# Antibody Fv designs against an RTX toxin-activating lysine-acyltransferase

The target is an RTX toxin-activating lysine-acyltransferase from Rhodobacterales.

Target sequence: MTDQKGTFPTVDAQTFASVMGQAVWLMAMSKDHRELPIKTVEELLSPAILLKQFRLYSQGKQPLAFVIWASVSDEIKARLDSGGKLQELTEWRSGANIVVVECISPLHPADTFIEKFMASAQEAQANA

Starting Fv, numbered sequentially along each chain: VH: EVQLVQSGAEVKKPGASVKVSCKASGYTDDFEFLHWVRQAPGQGLEWIGGIFSDDGEKIYRRKFQGRVTMTADTSTSTVYMELSSLRSEDTAVYYCARRYKSAFAYWGQGTLVTVSS VL: DVQVTQSPSSLSASVGDRVTITCRSSQSLYAIRGRQGLSWYLHKPGKAPQLLIYEASNRASGVPDRFSGSGSGTDFTLTISSLQPEDFATYYCMQSVQYPRTFGQGTKVEIK

The predicted pose of the binder on its target:
């Protein structure tokens, strides 16, 4: 499986288009995501991809799941815990709380990839 | 029906290694995350680590890092935990567990490992 | 690491009693979509632990409805509404919002 951990590298246009295409493909296959308005692409996927705050899990070249995460303040975490959402780009990096914002996993239980992401993210923090 | 069957009890000397197996039967998902939990005499439950059986990705509790190795054999639906450089405080019952959501819904019967000189 | 602390460490009760055990976390146990990463287990000597409650308030399959879980954020409660003879055991909470997974120290429920 392929994933990308959060760092601050530059995102070129070809990489952006490739990741966006795979994320939208997964949304289209997902019962939970396929009926979301197209504005979700701009409001959720674009920020995640531009900030490199996502993990794309694959088997070979087949995308399996797309996990979107943020590093948020206590205040923003409380909002997300109560069902709210991120409203500003600056909120995506507002603090130290790693949270999964969304998981698009049409072929396997989403909890599987959320667990993989959280284990990986916590190992990365411990080793940094 | 998910069942987890572990290998039998082991008696080891300090400094040795032990390898405990956990065989799953019933329905399994290719992305199963198997966990290991132990309980030393008179103590509570302690999580050791876990392994994804599909690709062998692992996470270990830091205190066991360097002494524990978890492996999976998908052809036999078996996960292994090996603990090396055994000490008397490693005497415990070792359980494998399978998650449902993030909780441990299915448990093996336990394997007593006794470390004595 | 997230710490979870149970209260009380032990208690004595009679069959039919209402029993309440609490679990307090050093950090919020909210997870994605407001789920609570807190579970409760029953453990008897010589037996494997048994899941009672997952996500703070959901009974696991086959668990009698005298067991209930409640709470959110950092404070959680397991309630046994009418203690039965088979309920004398040690109870553990576990947090599952981050690794390592951590258990409470246990609450031993003994016959009075």
């Amino acid at each position: 499986m392929t994933d990308q951990k959060g760092t601050f590298p530059t995102v070129d246009a070809q990489t952006f288009a490739s990741v966006m295409g795979q994320a939208v493909w997964l949304m289209a296959m997902s019962k939970d995501h396929r009926e979301l308005p197209i504005k979700t692409v701009e409001e959720l996927l674009s920020p995640a991809i531009l900030l490199k705050q996502f993990r794309l899990y694959s088997q070979g070249k087949q995308p399996l799941a797309f996990v979107i995460w943020a590093s948020v303040s206590d205040e923003i975490k409380a909002r997300l815990d109560s069902g709210g959402k991120l409203q500003e780009l600056t909120e995506w990096r507002s603090g130290a709380n790693i949270v999964v914002v969304e998981c698009i996993s049409p072929l396997h239980p989403a909890d599987t990839f959320i667990e993989k992401f959280m284990a990986s993210a916590q190992e990365a923090q411990a080793n940094a | 029906e998910v069942q987890l069957v572990q290998s039998g009890a082991e008696v080891k000397k300090p400094g040795a290694s032990v390898k405990v197996s956990c065989k799953a039967s019933g329905y399994t998902d290719d992305f199963e995350f198997l966990h290991w939990v132990r309980q030393a005499p008179g103590q509570g439950l302690e999580w050791i680590g876990g392994i994804f059986s599909d690709d062998g990705e692992k996470i270990y509790r830091r205190k066991f890092q360097g002494r524990v190795t978890m492996t999976a054999d998908t052809s036999t639906s078996t996960v292994y935990m090996e603990l090396s450089s055994l000490r008397s405080e490693d005497t415990a019952v070792y359980y494998c567990a399978r998650r449902y959501k993030s909780a441990f819904a299915y448990w093996g019967q336990g394997t007593l490992v006794t470390v004595s000189s | 690491d997230v710490q979870v602390t149970q209260s009380p460490s032990s208690l004595s009760a009679s069959v039919g009693d209402r029993v309440t055990i609490t679990c307090r976390s050093s950090q919020s146990l909210y997870a994605i979509r407001g789920r609570q990463g807190l579970s409760w287990y029953l453990h008897k000597p010589g037996k494997a632990p048994q899941l009672l409650i997952y996500e703070a308030s959901n009974r696991a399959s086959g668990v009698p409805d005298r067991f209930s879980g409640s709470g959110s954020g950092t404070d959680f409660t397991l309630t046994i509404s009418s203690l039965q003879p088979e309920d004398f055991a040690t109870y553990y909470c576990m947090q599952s919002v981050q690794y390592p997974r951590t258990f409470g120290q246990g609450t031993k429920v003994e016959i009075k």

All structures and binding outcomes here are computed predictions, not measurements.

## Light Y99->F

Light Y99, in CDR-L3, hydrogen-bonds to target E115, rests against A119 and Q122, and makes a backbone hydrogen bond with Q122. In the modelled complex, the variant binds far more favorably than the starting Fv and becomes the baseline.

Phenylalanine keeps the backbone bond and lies against target E115 and A119, suggesting that the ring matters more than the hydroxyl. Elsewhere, light S28 and R33 gain hydrogen bonds to target D81 and H33, respectively.

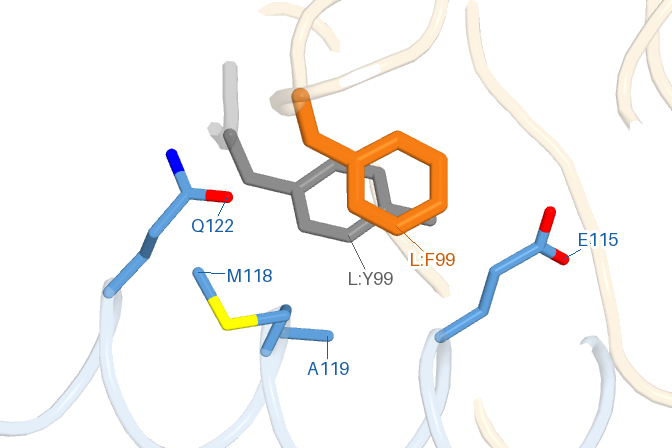
Light Y99->F, old side chain gray and new orange, with target E115, M118, A119 and Q122 in blue. Dashes in these pictures mark polar contacts in a single prediction; only those that persist from model to model count as bonds in the text.

## Heavy E57->Q

Heavy E57, in CDR-H2, forms a salt bridge with target K116. With glutamine, the interface is predicted to strengthen, and the mutation is kept.

Q57 lies along target K116 and hydrogen-bonds to its backbone and to S120. Heavy D54 and D55 already pair with that lysine, so a third acid may be excessive.

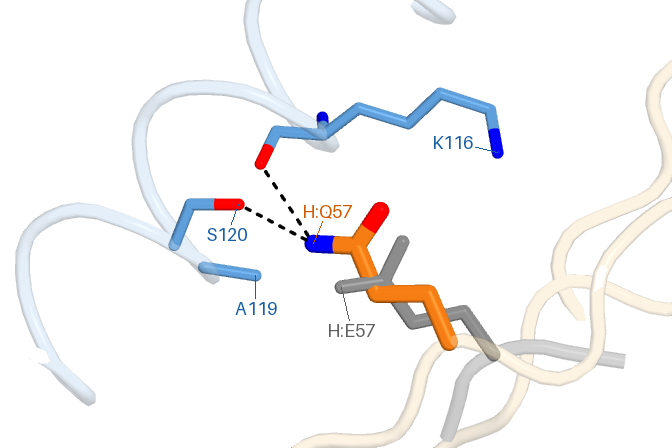
Heavy E57->Q with target K116, A119 and S120.

## Heavy Q57->L

Leucine replaces the glutamine bonded to target K116 and S120. Predicted binding is about unchanged, and the baseline retains Q57.

L57 still touches target K116 but makes neither hydrogen bond. The earlier gain therefore probably owes more to removing the charge than to those bonds.

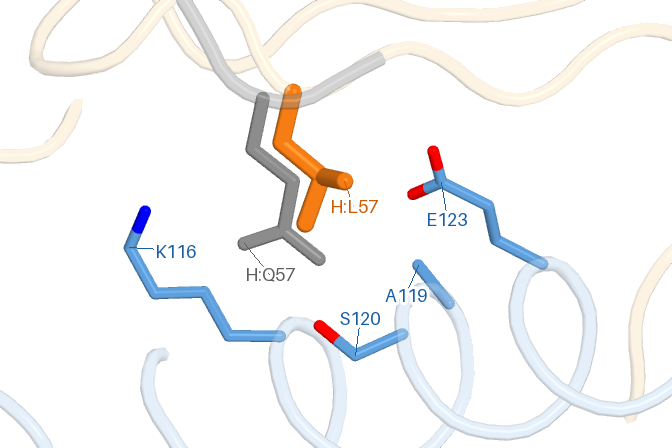
Heavy Q57->L with target K116, A119, S120 and E123.

## Heavy K101->A

Heavy K101, in CDR-H3, only grazes target D111. Checked in silico, the mutation looks like a wash and is not kept.

Alanine is equally peripheral, so the lysine's charge apparently adds little.

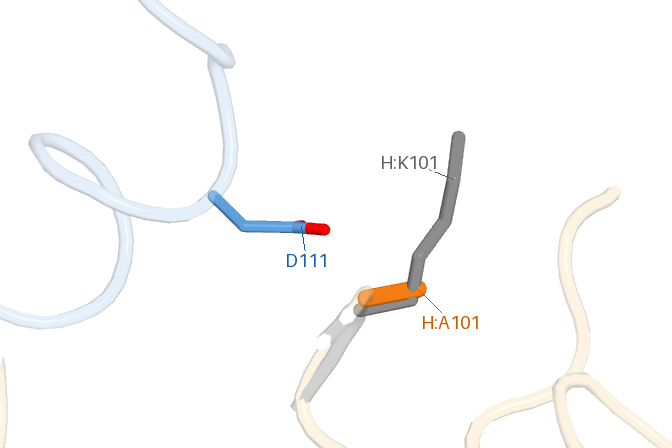
Heavy K101->A with target D111.

## Light R33->H

Light R33, in CDR-L1, forms a salt bridge with target E102 and hydrogen-bonds to target H33 and the C103 backbone. Predicted affinity increases, making this design the baseline.

Histidine makes a hydrogen bond to target E102, while neighboring light I32 gains packing against target V101 and I114. The shorter side chain may let the loop settle onto this hydrophobic patch.

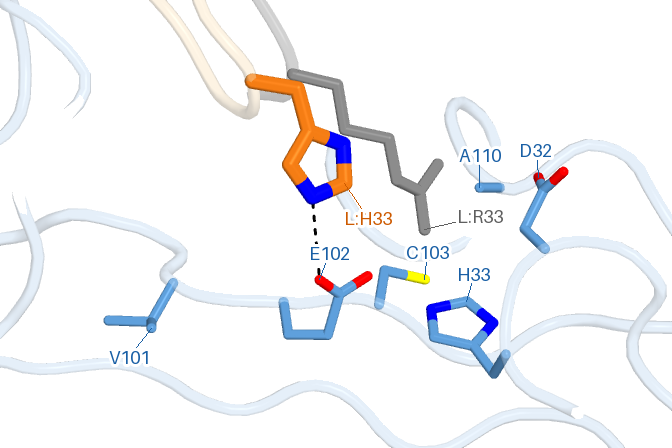
Light R33->H with target H33, V101, E102 and C103.

## Light A31->F

Light A31, in CDR-L1, has no consistent contact with the target. Modelled binding strength stays about level, and the baseline keeps alanine.

The ring reaches target I114, but the added contact brings no evident benefit.

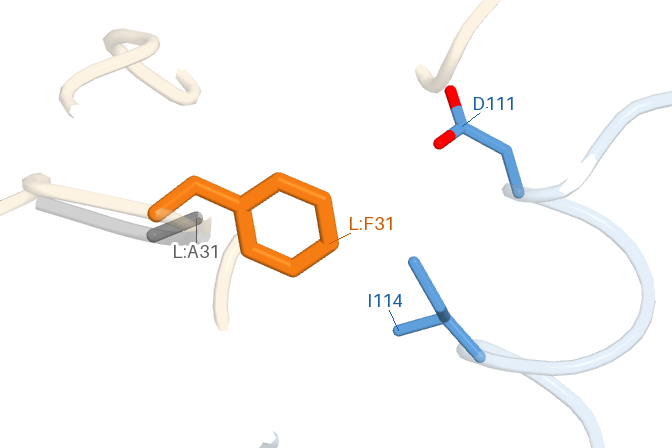
Light A31->F with target D111 and I114.

## Heavy D29->M and heavy F52->Q

Heavy D29, in CDR-H1, brushes target H108 and P109, while heavy F52, in CDR-H2, rests on target E115 and K116. In the computed complex, the variant binds about as favorably as the baseline, and neither mutation is kept.

M29 finds no stable partner and Q52 hardly reaches target K116. Heavy D54 loses its salt bridge, and heavy E32 replaces heavy F31 against target T112. Gains and losses may cancel.

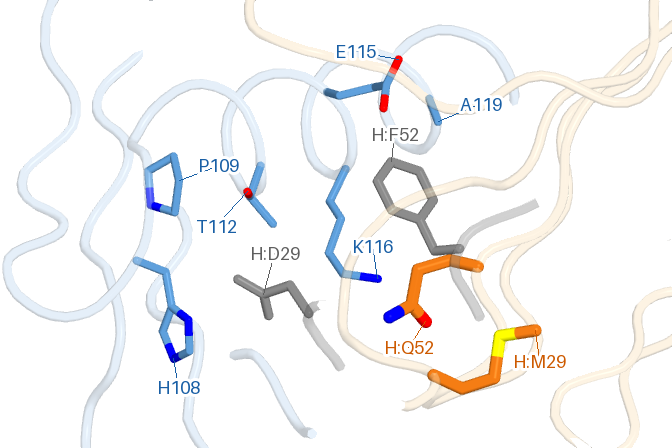
Heavy D29->M and F52->Q with target H108, P109, E115 and K116.

## Light Y30->H and light H33->D

In CDR-L1, Y30 leans on target D81, and light H33 hydrogen-bonds to target E102. The interface is expected to become far weaker, so the baseline stands.

H30 still contacts target D81 and adds a bond to its backbone, but light D33 disengages. Light S28 loses target D81, and light I32 loses target I114. Repulsion between the new aspartate and target E102 is a plausible cause, although neither mutation is tested alone.

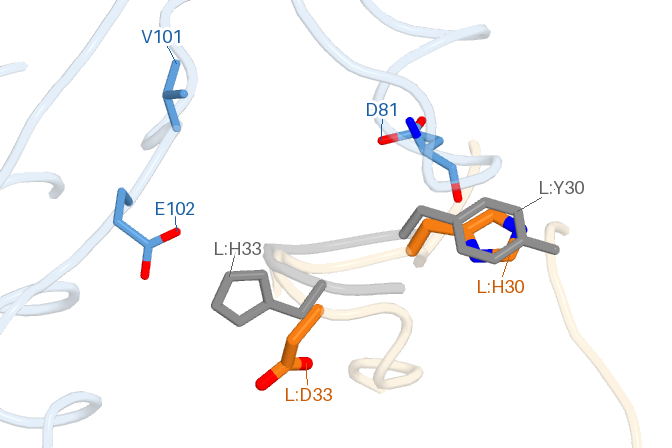
Light Y30->H and H33->D with target D81, V101 and E102.

## Light F99->N

In the baseline, light F99 sits against target M118, A119 and Q122, with a backbone hydrogen bond to Q122. Predicted binding is reduced, and phenylalanine stays.

Asparagine merely skims target Q122. This stretch of helix seems to prefer a large nonpolar surface, consistent with phenylalanine also outdoing tyrosine.

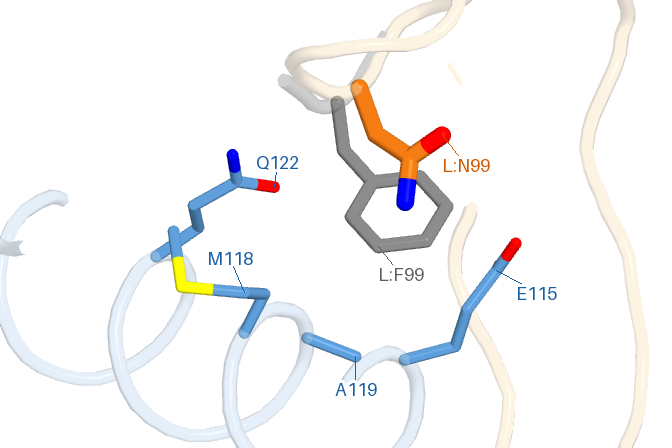
Light F99->N with target E115, M118, A119 and Q122.

## Light Q98->S

Light Q98, in CDR-L3, makes only glancing contact with target Q122. In silico, the mutation looks neutral and is not carried forward.

Serine's contact is just as faint, suggesting that this position contributes little.

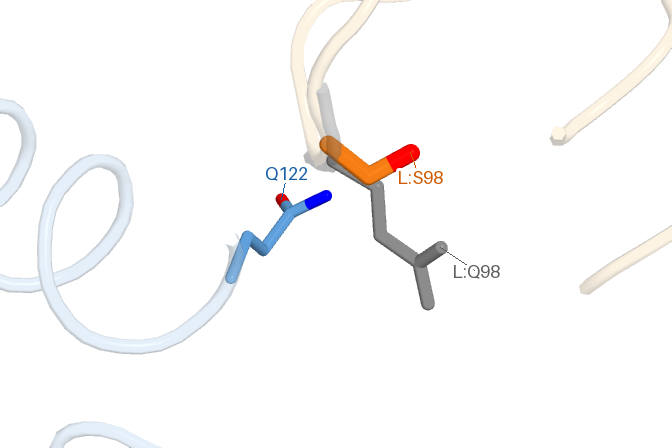
Light Q98->S with target Q122.

## Heavy F52->T and heavy S102->L

Heavy F52 lies against target E115 and K116, while heavy S102, in CDR-H3, scarcely reaches E115. Computed affinity rises, and both mutations join the baseline.

T52 hydrogen-bonds to target K116, and heavy L102 grazes target D111. Heavy D29 and E32 gain hydrogen bonds to target H108 and T112, respectively, while heavy F31 and R99 lose packing against T112. A small hydroxyl side chain may suit this charged surface, but the two mutations' contributions cannot be separated.

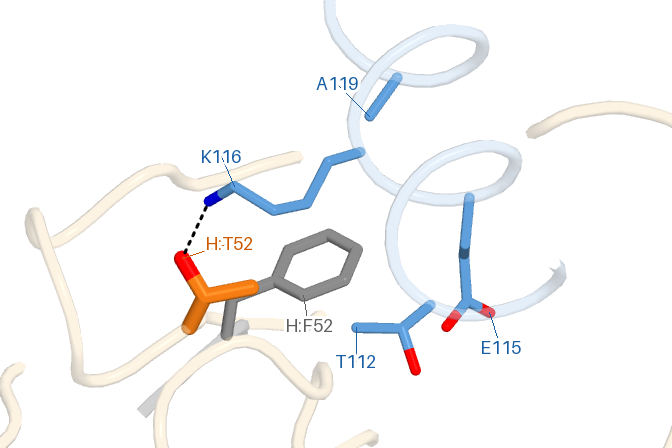
Heavy F52->T with target T112, E115, K116 and A119.

## Heavy L102->I

Heavy L102 is in marginal contact with target D111. Predicted binding strength roughly holds, and leucine remains.

Isoleucine packs against target D111, but heavy R99 loses its salt bridge there and light F99 loses its backbone bond to target Q122, possibly offsetting the gain.

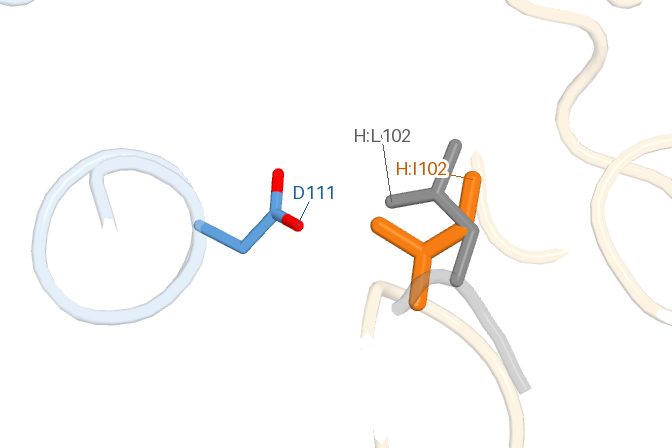
Heavy L102->I with target D111.

## Heavy R99->Q

Heavy R99, in CDR-H3, forms salt bridges with target D111 and E115 and hydrogen-bonds to T112. In the modelled complex, the variant binds less favorably than the baseline and is dropped.

Glutamine hardly reaches either acid, and heavy E32 loses its hold on target T112. Spanning this acidic patch probably takes arginine's length and charge.

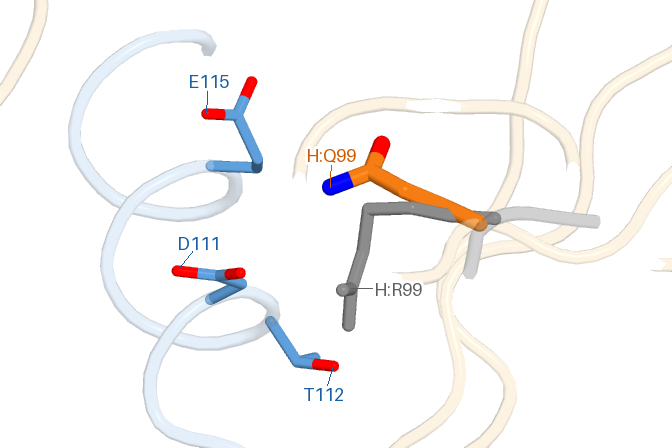
Heavy R99->Q with target D111, T112 and E115.

## Heavy F33->V and light S28->K

Heavy F33, in CDR-H1, covers target E115, K116 and A119, while light S28, in CDR-L1, hydrogen-bonds to target D81. The predicted interface is about as strong as before, and the baseline is retained.

V33 fits against target T112 and E115, and light K28 makes no lasting contact. Heavy F31 gains a backbone hydrogen bond with target T112 as heavy E32 loses contact there. This rearrangement may compensate for the losses.

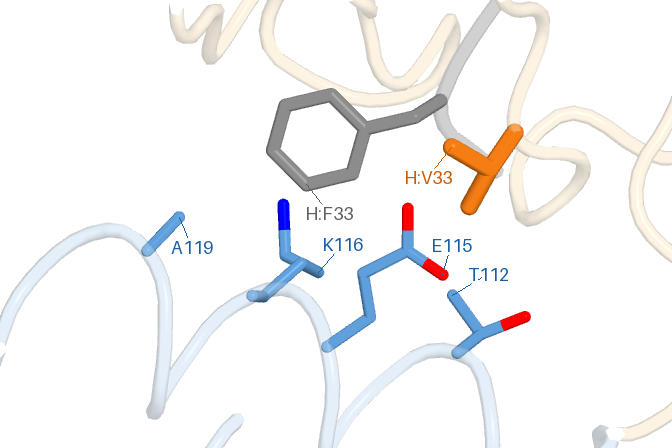
Heavy F33->V with target T112, E115, K116 and A119.

## Final design

The best design carries heavy F52->T, E57->Q and S102->L with light R33->H and Y99->F. It is predicted to bind far better than the starting Fv, and its interface is modelled with confidence.

Final sequence: VH: EVQLVQSGAEVKKPGASVKVSCKASGYTDDFEFLHWVRQAPGQGLEWIGGITSDDGQKIYRRKFQGRVTMTADTSTSTVYMELSSLRSEDTAVYYCARRYKLAFAYWGQGTLVTVSS VL: DVQVTQSPSSLSASVGDRVTITCRSSQSLYAIHGRQGLSWYLHKPGKAPQLLIYEASNRASGVPDRFSGSGSGTDFTLTISSLQPEDFATYYCMQSVQFPRTFGQGTKVEIK

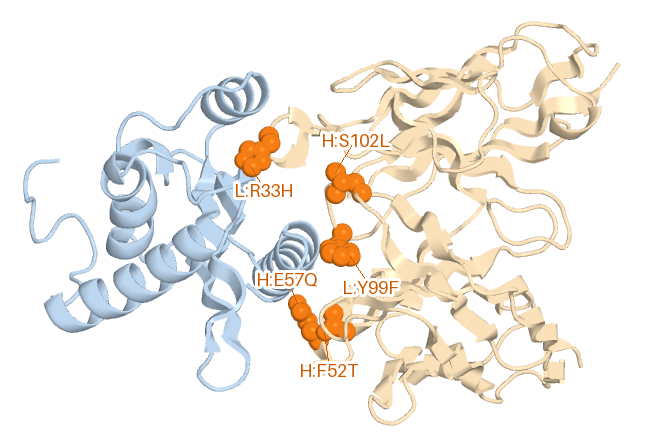
The final complex, target pale blue and binder pale orange, with mutated side chains as orange spheres.

## What this target wants

The predictions favor a binder that matches both the charged and nonpolar parts of the target helix spanning D111 to Q122. Its acids suit long, positive side chains: heavy R99 bridges target D111 and E115, supported by light R35 and R101, which are not varied. Target K116 pairs with heavy D54 and D55, and an uncharged residue is preferred at heavy 57. Heavy T52 also bonds to that lysine, though its benefit is seen only together with heavy L102. Around target M118 and A119, a nonpolar ring at light 99 fares best.

On the target strand, the predictions favor histidine at light 33 facing target E102, with light I32 against the adjoining hydrophobic patch.

They argue against glutamine at heavy 99, a small polar residue at light 99, glutamate at heavy 57 and, less certainly, an acid at light 33. The mutations tried at heavy 101, light 31 and light 98 make little predicted difference.